# Shaping a minibinder against ubiquinol-cytochrome C reductase

The target is ubiquinol-cytochrome C reductase from the Klebsiella/Raoultella group, possibly one domain of it: MSLYNDLVRHEFGKGATVDELEGIQNRMDEAVSDLLLGISAIGSLMFWATDNDNYTEETAKGDMRKIGAMLGTIGEVVLALNDTVANAGVCRSDCVKESKMRAGK

The starting design is a minibinder of 91 residues: SKSLFRKVLLAILSVLVELRADNEAAGVFRFGLSEEDEEVNAELTLRRGEGVAERIRESLEEAGIENIEIEVEEEEDEEGPRTTINITVRN

The two are predicted to dock like this:
Amino acid sequence: MSLYNDLVRHEFGKGATVDELEGIQNRMDEAVSDLLLGISAIGSLMFWATDNDNYTEETAKGDMRKIGAMLGTIGEVVLALNDTVANAGVCRSDCVKESKMRAGK
Amino acid sequence: SKSLFRKVLLAILSVLVELRADNEAAGVFRFGLSEEDEEVNAELTLRRGEGVAERIRESLEEAGIENIEIEVEEEEDEEGPRTTINITVRN
């Protein structure tokens, strides 16, 4: 099984409120944004680090391998969080529709 | 824009995750992203990059992105071949 499948959520509890689902969406969306911006910053740092003679070629090779592995793992996390935001959005939309139907609208 | 940047990066990450699942990922050696004036630029350098550019184009197209430019540069260093993929997406 994949890390993505272990992390993605399809269920949010039978009693989940619109506010709770919105909270989940906001927190996970912020996490996605933070991780993507962090990936971009690491790329920028890698570019500038190669101009430093004290950053040896051997150390750089090791770091690049580690960063590559991290990107694979973070990719699964980000994809799972992003899909969970979408799933929570569908659930929230359903809750709003049900609430309106009960009110006679 | 933030939405375009996010879509592009998610599409690229989806491919990198697939490469790892297929044991094709030799590691991303360099990964650059920039966003300026409704344009997103990405650069990847990979050891086993055969077919990756095509997979990236497909992923971007599936995300609804239409103005895609991809340039592929092949070279070789002491450790073997490497593929550099430059992606430009415009709004």

The target site is largely helical, with hydrophobic side chains and glycines alongside charged residues such as Asp29, Lys61 and Glu76. The binder meets it mainly with helix 1 and strand 1. All structures and binding effects here are inferred by computation, not observed.

Each step makes substitutions in the template, the best design so far. Residues belong to the binder unless marked as the target's.

## Strand 1 and the middle of helix 1

Q: With F31M+E79D, would the binder hold the target more firmly?

A: No, less firmly, by prediction. In the template, Phe31 on strand 1 rests against target Leu71, and loop residue Glu79 forms a salt bridge with target Lys61. Both replacements are smaller and may fall short, but the variant cannot be placed reliably.

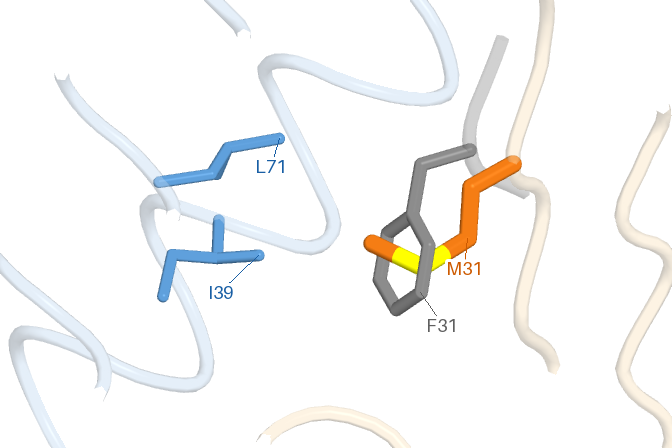
F31M near target Ile39 and Leu71, with the old side chain gray, the new one orange and target residues blue. The close-ups each come from a single predicted structure, whose polar contacts are dashed; some don't hold up in repeat predictions, and the text doesn't count them.

Q: How would you characterise the effect of L10D+R30L?

A: Unfavourable: predicted binding suffers. Leu10 on helix 1 grazes target Val78, Leu79 and Asn82, while Arg30 on strand 1 grazes target Met46 and Phe47. No dependable complex emerges, though a carboxylate among hydrophobic neighbours is a plausible cost.

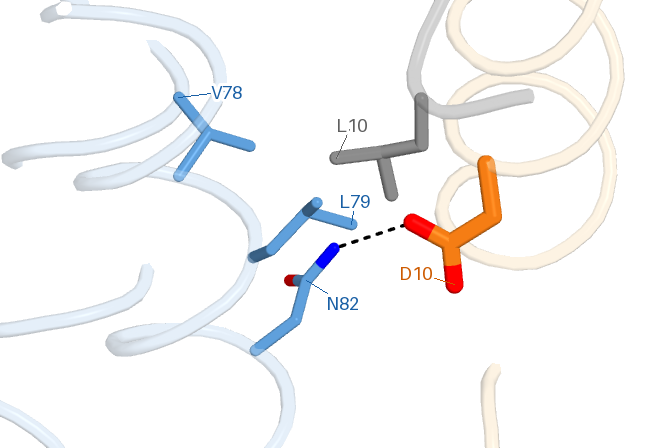
L10D near target Val78, Leu79 and Asn82.

Q: Does L10F leave binding intact?

A: No, it is predicted to impair binding. The variant's position is uncertain, but since aspartate also fares badly, the space beside target Val78 and Leu79 may need leucine's size as well as its hydrophobicity.

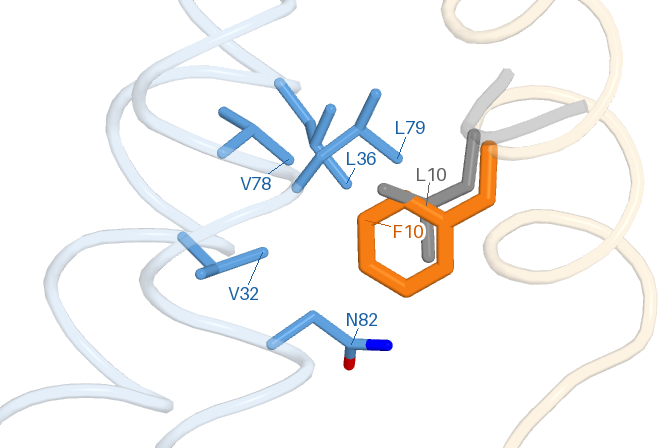
L10F among target Val32, Leu36, Val78, Leu79 and Asn82.

Q: Does the S14K+G32Q variant bind less well than the template?

A: No, it is predicted to bind better, and becomes the template. On helix 1, Lys14 lies against target Leu79 as serine did, but offers a longer aliphatic stem. On strand 1, Gln32 brushes target Gly43 and Phe47, where glycine had no stable contact. Either could help, although Phe31 loses its packing against target Leu71.

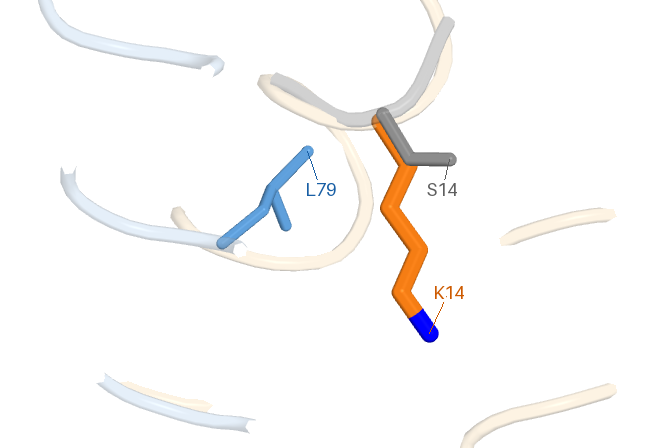
S14K beside target Leu79.

## The start of helix 1 and the length of strand 1

Q: In your opinion, does F5L+R6Y+F31I push affinity up or down?

A: Far down, in the model. On the template's helix 1, Phe5 meets target Ser40, while Arg6 pairs with target Asp29, lies along target Val32 and Leu36, and hydrogen-bonds to target Asn82. Phe31 now touches target Ile39. Tyrosine cannot supply arginine's charge, but without a trustworthy structure that is only one possible cause.

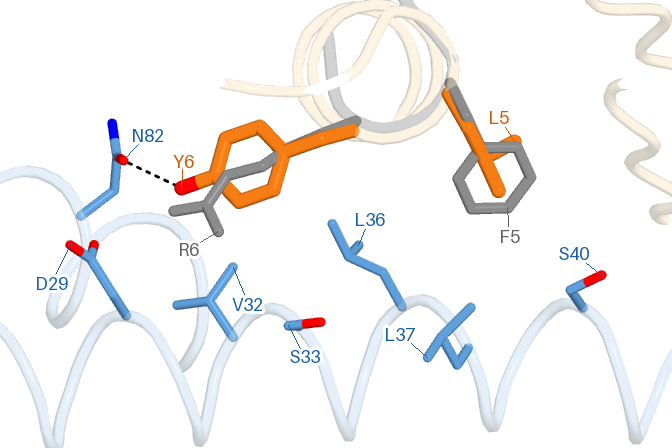
F5L+R6Y near target Asp29, Leu36, Ser40 and Asn82.

Q: Is R6K+A11S+F31G likely to gain or lose affinity?

A: It is expected to lose a great deal, and finds no convincing placement. Lysine keeps the charge of Arg6 but lacks its branched hydrogen-bonding group, and glycine removes the ring beside target Ile39. Ala11 on helix 1 has no lasting contact to lose.

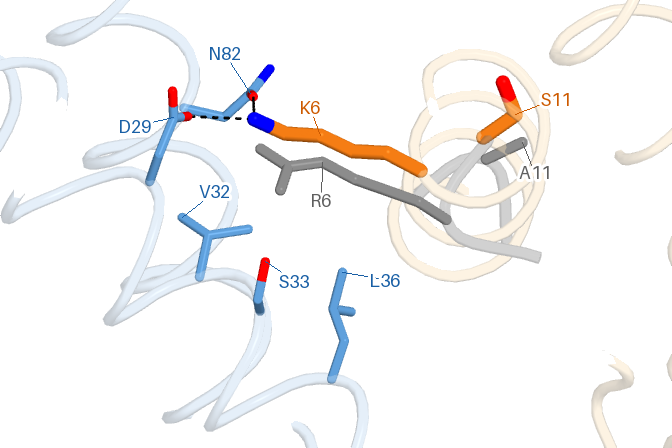
R6K+A11S with target Asp29, Val32, Leu36 and Asn82.

Q: Would F29M give a firmer hold?

A: Yes, the predicted hold is firmer, and Met29 is kept. This strand 1 position touches target Met46 and Met64 only lightly, before and after, while Leu9 on helix 1 gains contact with target Ile39. Flexible methionine may let the surfaces settle together better than a rigid ring does.

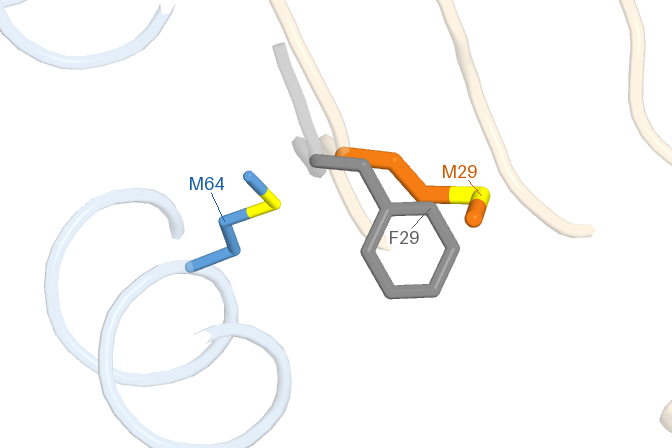
F29M beside target Met64.

Q: What is the effect of L9I+R30I+F31M?

A: Unfavourable: computed binding suffers. Ile9 keeps target Leu36 but loses target Ile39. Phe31, by now nestled among target Ile39, Ile42, Gly43, Met46, Ile67 and Leu71, gives way to a methionine that retains only the last. New packing by Ile30 on target Met64 and Leu33 on target Ser40 apparently does not compensate.

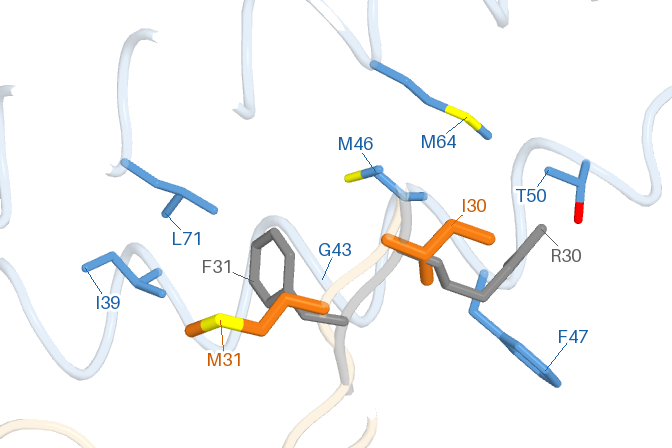
R30I+F31M with target Ile39, Met46, Phe47, Met64 and Leu71.

Q: Does binding come through F5V+R6H+L33Q intact?

A: No, it is severely impaired in the prediction, and the geometry is unresolved. Valine offers target Ser40 less surface than Phe5, mostly neutral histidine is a poor partner for target Asp29, and glutamine replaces strand 1's Leu33, which skims target Ser40. Their shares cannot be separated.

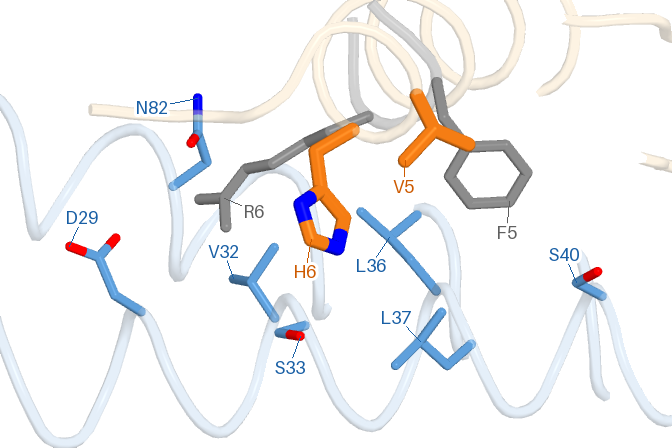
F5V+R6H near target Asp29, Leu36, Ser40 and Asn82.

Q: Does L33E+E78A bind less well than the template?

A: Yes, less well, as modelled. Glu33 gives up leucine's light touch on target Ser40, and loop position 78 has no stable contact in either form. Leu9 and Phe31 both lose target Ile39, so the cost may be indirect.

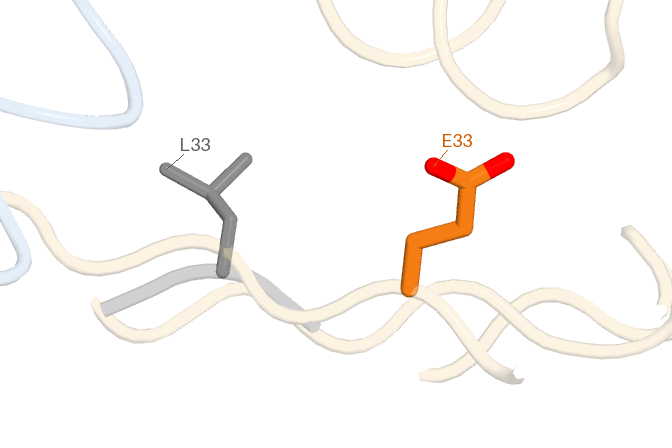
L33E, with the old binder laid onto the new pose and no target residue near enough to draw.

Q: Which way does Q32R+L33Y move affinity?

A: Sharply down, by prediction. In the template, Gln32 leans on target Phe47 and Leu33 just reaches target Ser40. Two larger neighbours might crowd this surface, but there is no reliable complex to confirm it.

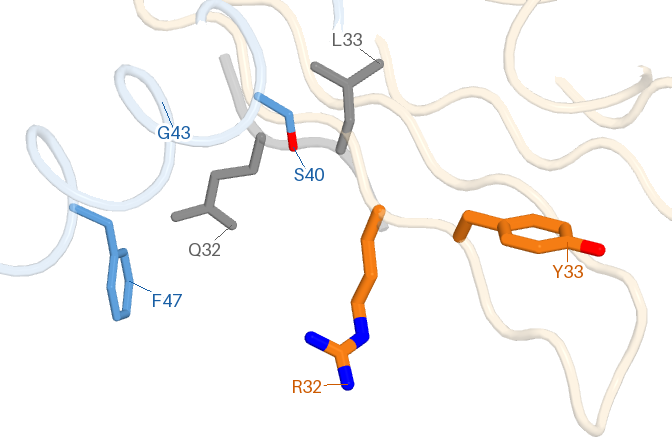
Q32R+L33Y laid onto the earlier design's pose, near target Ser40, Gly43 and Phe47.

## Both ends of helix 1 and the strands

Q: Should we expect A21R+R47E to gain or lose affinity?

A: A gain is predicted, and both substitutions carry forward. On helix 1, Ala21 has no stable contact, whereas Arg21 forms a salt bridge with target Glu76, which Arg20 relinquishes. Position 47 on strand 2 has no steady partner before or after. Exchanging one bridge for another does not fully explain the gain.

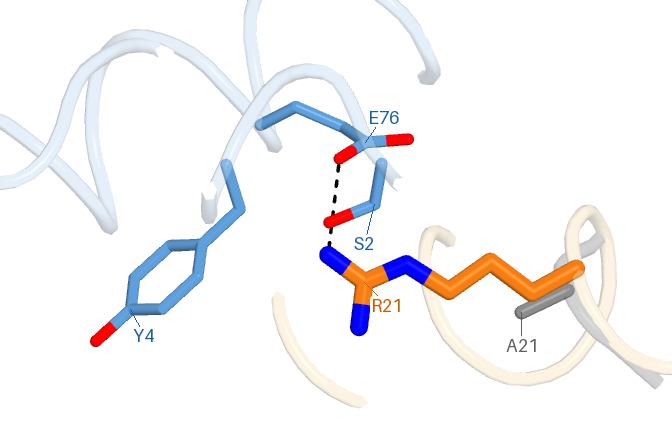
A21R near target Ser2, Tyr4 and Glu76.

Q: With R30F, would the binder grip more firmly?

A: Yes, more firmly in the model, and this becomes the template. Arg30 only skirts target Met46, Phe47 and Thr50, but Phe30 packs against target Phe47, suggesting that this nonpolar patch suits an aromatic ring. Met29 also gains target Arg65, although Val28 loses target Leu71 and Arg82 comes near the like charge of target Lys61.

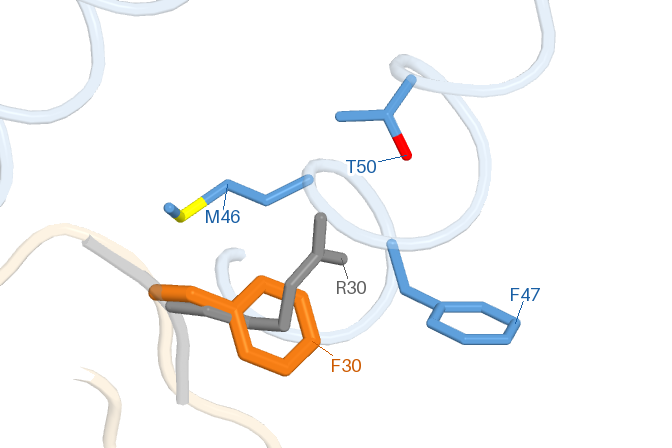
R30F beside target Met46, Phe47 and Thr50.

Q: How would you describe the effect of R6L+L10P?

A: Strongly unfavourable for predicted binding. Leu6 touches target Ser33 and Leu36 but forfeits arginine's salt bridge and hydrogen bonds to target Asp29 and Asn82. Pro10 keeps the contact Leu10 now has with target Leu36 and adds target Val78, yet proline lacks a backbone NH and may distort helix 1. Either cost could outweigh the added packing.

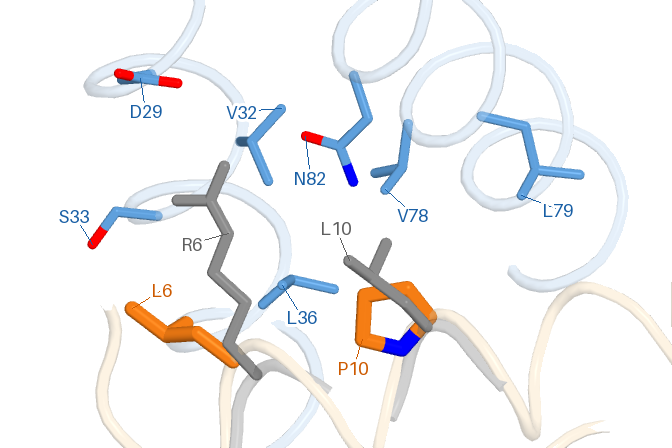
R6L+L10P with target Asp29, Ser33, Leu36, Val78 and Asn82.

Q: Does L16I+G27A+F31L preserve binding?

A: Yes, and predicted binding improves, so all three stay. Leu31 keeps only target Leu71 from the ring's broad set of partners, while Ile16 on helix 1 newly reaches that same residue. Ala27 on strand 1, like glycine, makes no lasting contact. Met29 gains target Met64 and Phe30 gains target Met46, though Lys14 loses target Leu79. The benefit may lie in this redistributed packing.

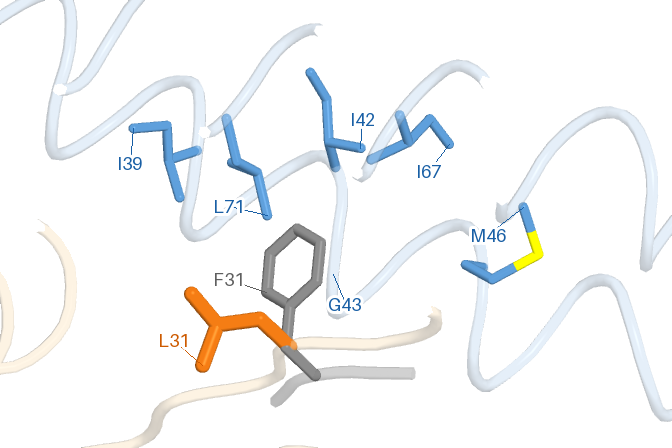
F31L among target Ile39, Ile42, Gly43, Met46, Ile67 and Leu71.

## The charged edges and the hydrophobic centre

Q: Does the E47I+R82W variant bind less well than the template?

A: No, it is computed to bind better, and is adopted. Glu47 has by now formed a salt bridge with target Arg65, which Ile47 merely brushes. On strand 4, Trp82 packs against target Lys61 where arginine placed a like charge. Met29 also reaches that lysine, while Glu79 loses its bridge to it. Replacing repulsion with packing plausibly outweighs the lost bridges.

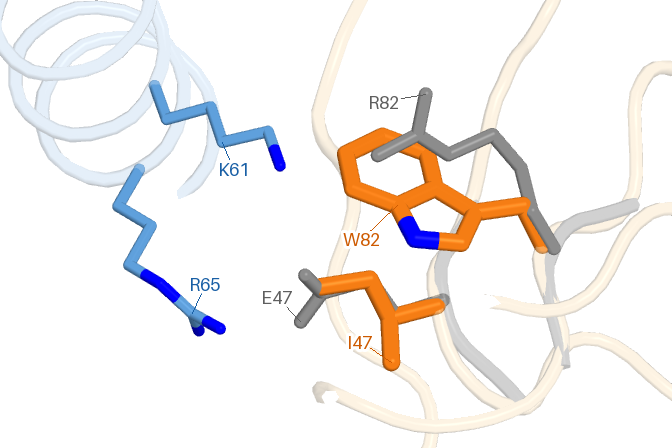
E47I+R82W near target Lys61 and Arg65.

Q: Would you say K14M+L31Q raises or lowers affinity?

A: It lowers predicted affinity greatly. Lys14, back against target Leu79 in the template, becomes a methionine that scarcely reaches it. Gln31 loses leucine's contact with target Leu71, Leu9 loses target Ile39, and Arg20 loses its hydrogen bond to the backbone of target Ala69. A polar amide probably suits this hydrophobic centre poorly, though Met14 may contribute.

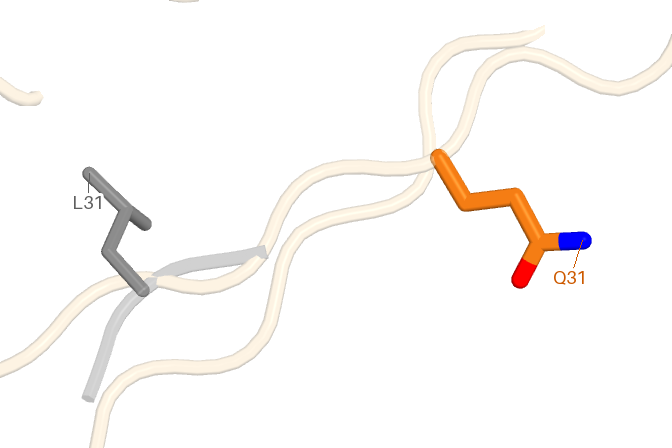
L31Q, with the old binder laid onto the new pose and no target residue within drawing range.

Q: Is R21A+Q32R more likely to gain affinity or lose it?

A: A loss is predicted. Ala21 gives up the salt bridge to target Glu76, whereas Arg32 keeps glutamine's packing on target Gly43 and Phe47. The missing bridge seems the likelier cause, although Met29 and Trp82 also leave target Lys61, and Val28 leaves target Gly68.

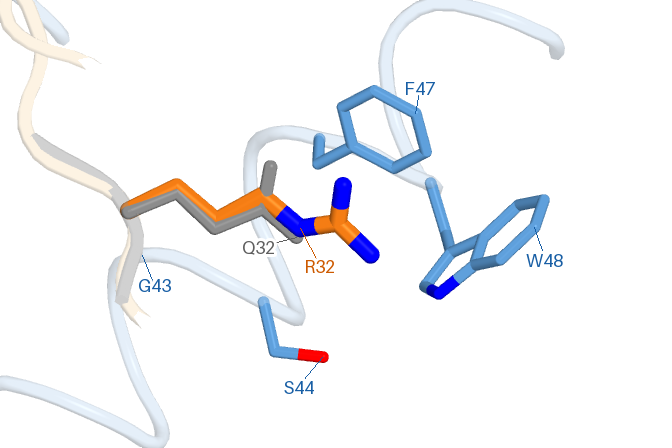
Q32R near target Gly43, Ser44, Phe47 and Trp48.

Q: Would Q32R+I47L tighten the binder's hold?

A: No, the modelled hold is about as firm as before, and the template stays. Arg32 retains target Phe47 but not target Gly43, and Leu47 drops isoleucine's faint contact with target Arg65. Arginine thus seems tolerable at 32, pointing to L33Y and R21A as the likelier costs in its earlier pairings.

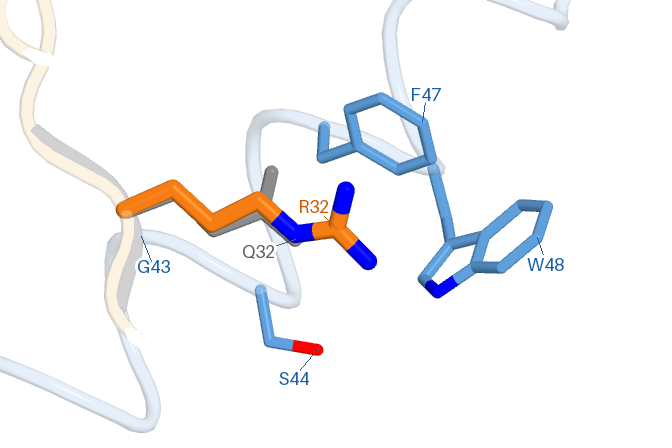
Q32R with target Gly43, Ser44, Phe47 and Trp48.

## The whole interface

The best design comes from the E47I+R82W step and is predicted to bind far better than the start, with a confidently modelled interface. Relative to the start, it carries S14K+L16I+A21R+G27A+F29M+R30F+F31L+G32Q+R47I+R82W.

Its sequence is: SKSLFRKVLLAILKVIVELRRDNEAAAVMFLQLSEEDEEVNAELTLIRGEGVAERIRESLEEAGIENIEIEVEEEEDEEGPWTTINITVRN

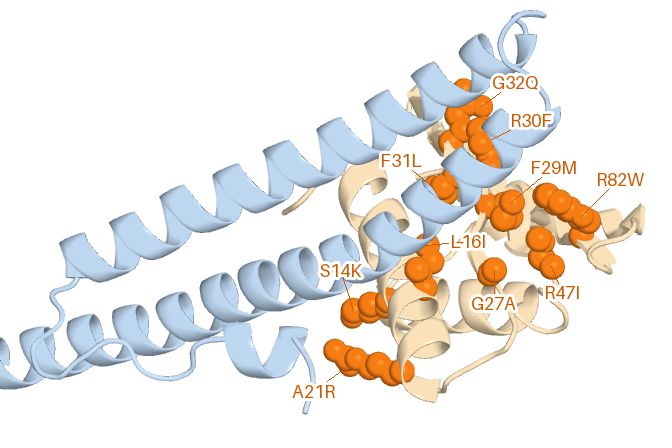
The final complex, with the target pale blue, the binder pale orange and side chains that differ from the start as orange spheres.

The predictions favour a helix with a hydrophobic middle and arginines toward both ends. Arg6 engages target Asp29 and Asn82, Arg20 hydrogen-bonds to target Thr73 and the nearby backbone, and Arg21 pairs with target Glu76. Between them, Leu9, Leu10, Leu13, Lys14 and Val17 cover target Leu36, Ile39, Gly75 and Leu79.

On the strands, they favour flexible methionine at 29 and an aromatic ring at 30 against target Phe47, each supported by a single substitution. Leucine at 31 beside target Leu71, glutamine at 32 and tryptophan at 82 beside target Lys61 are supported only in combination with other changes.

They disfavour phenylalanine at 10. With less certainty, because the substitutions come in groups, they also argue against replacing Arg6, Arg21 or Leu33, placing aspartate or proline at 10, and making position 31 polar.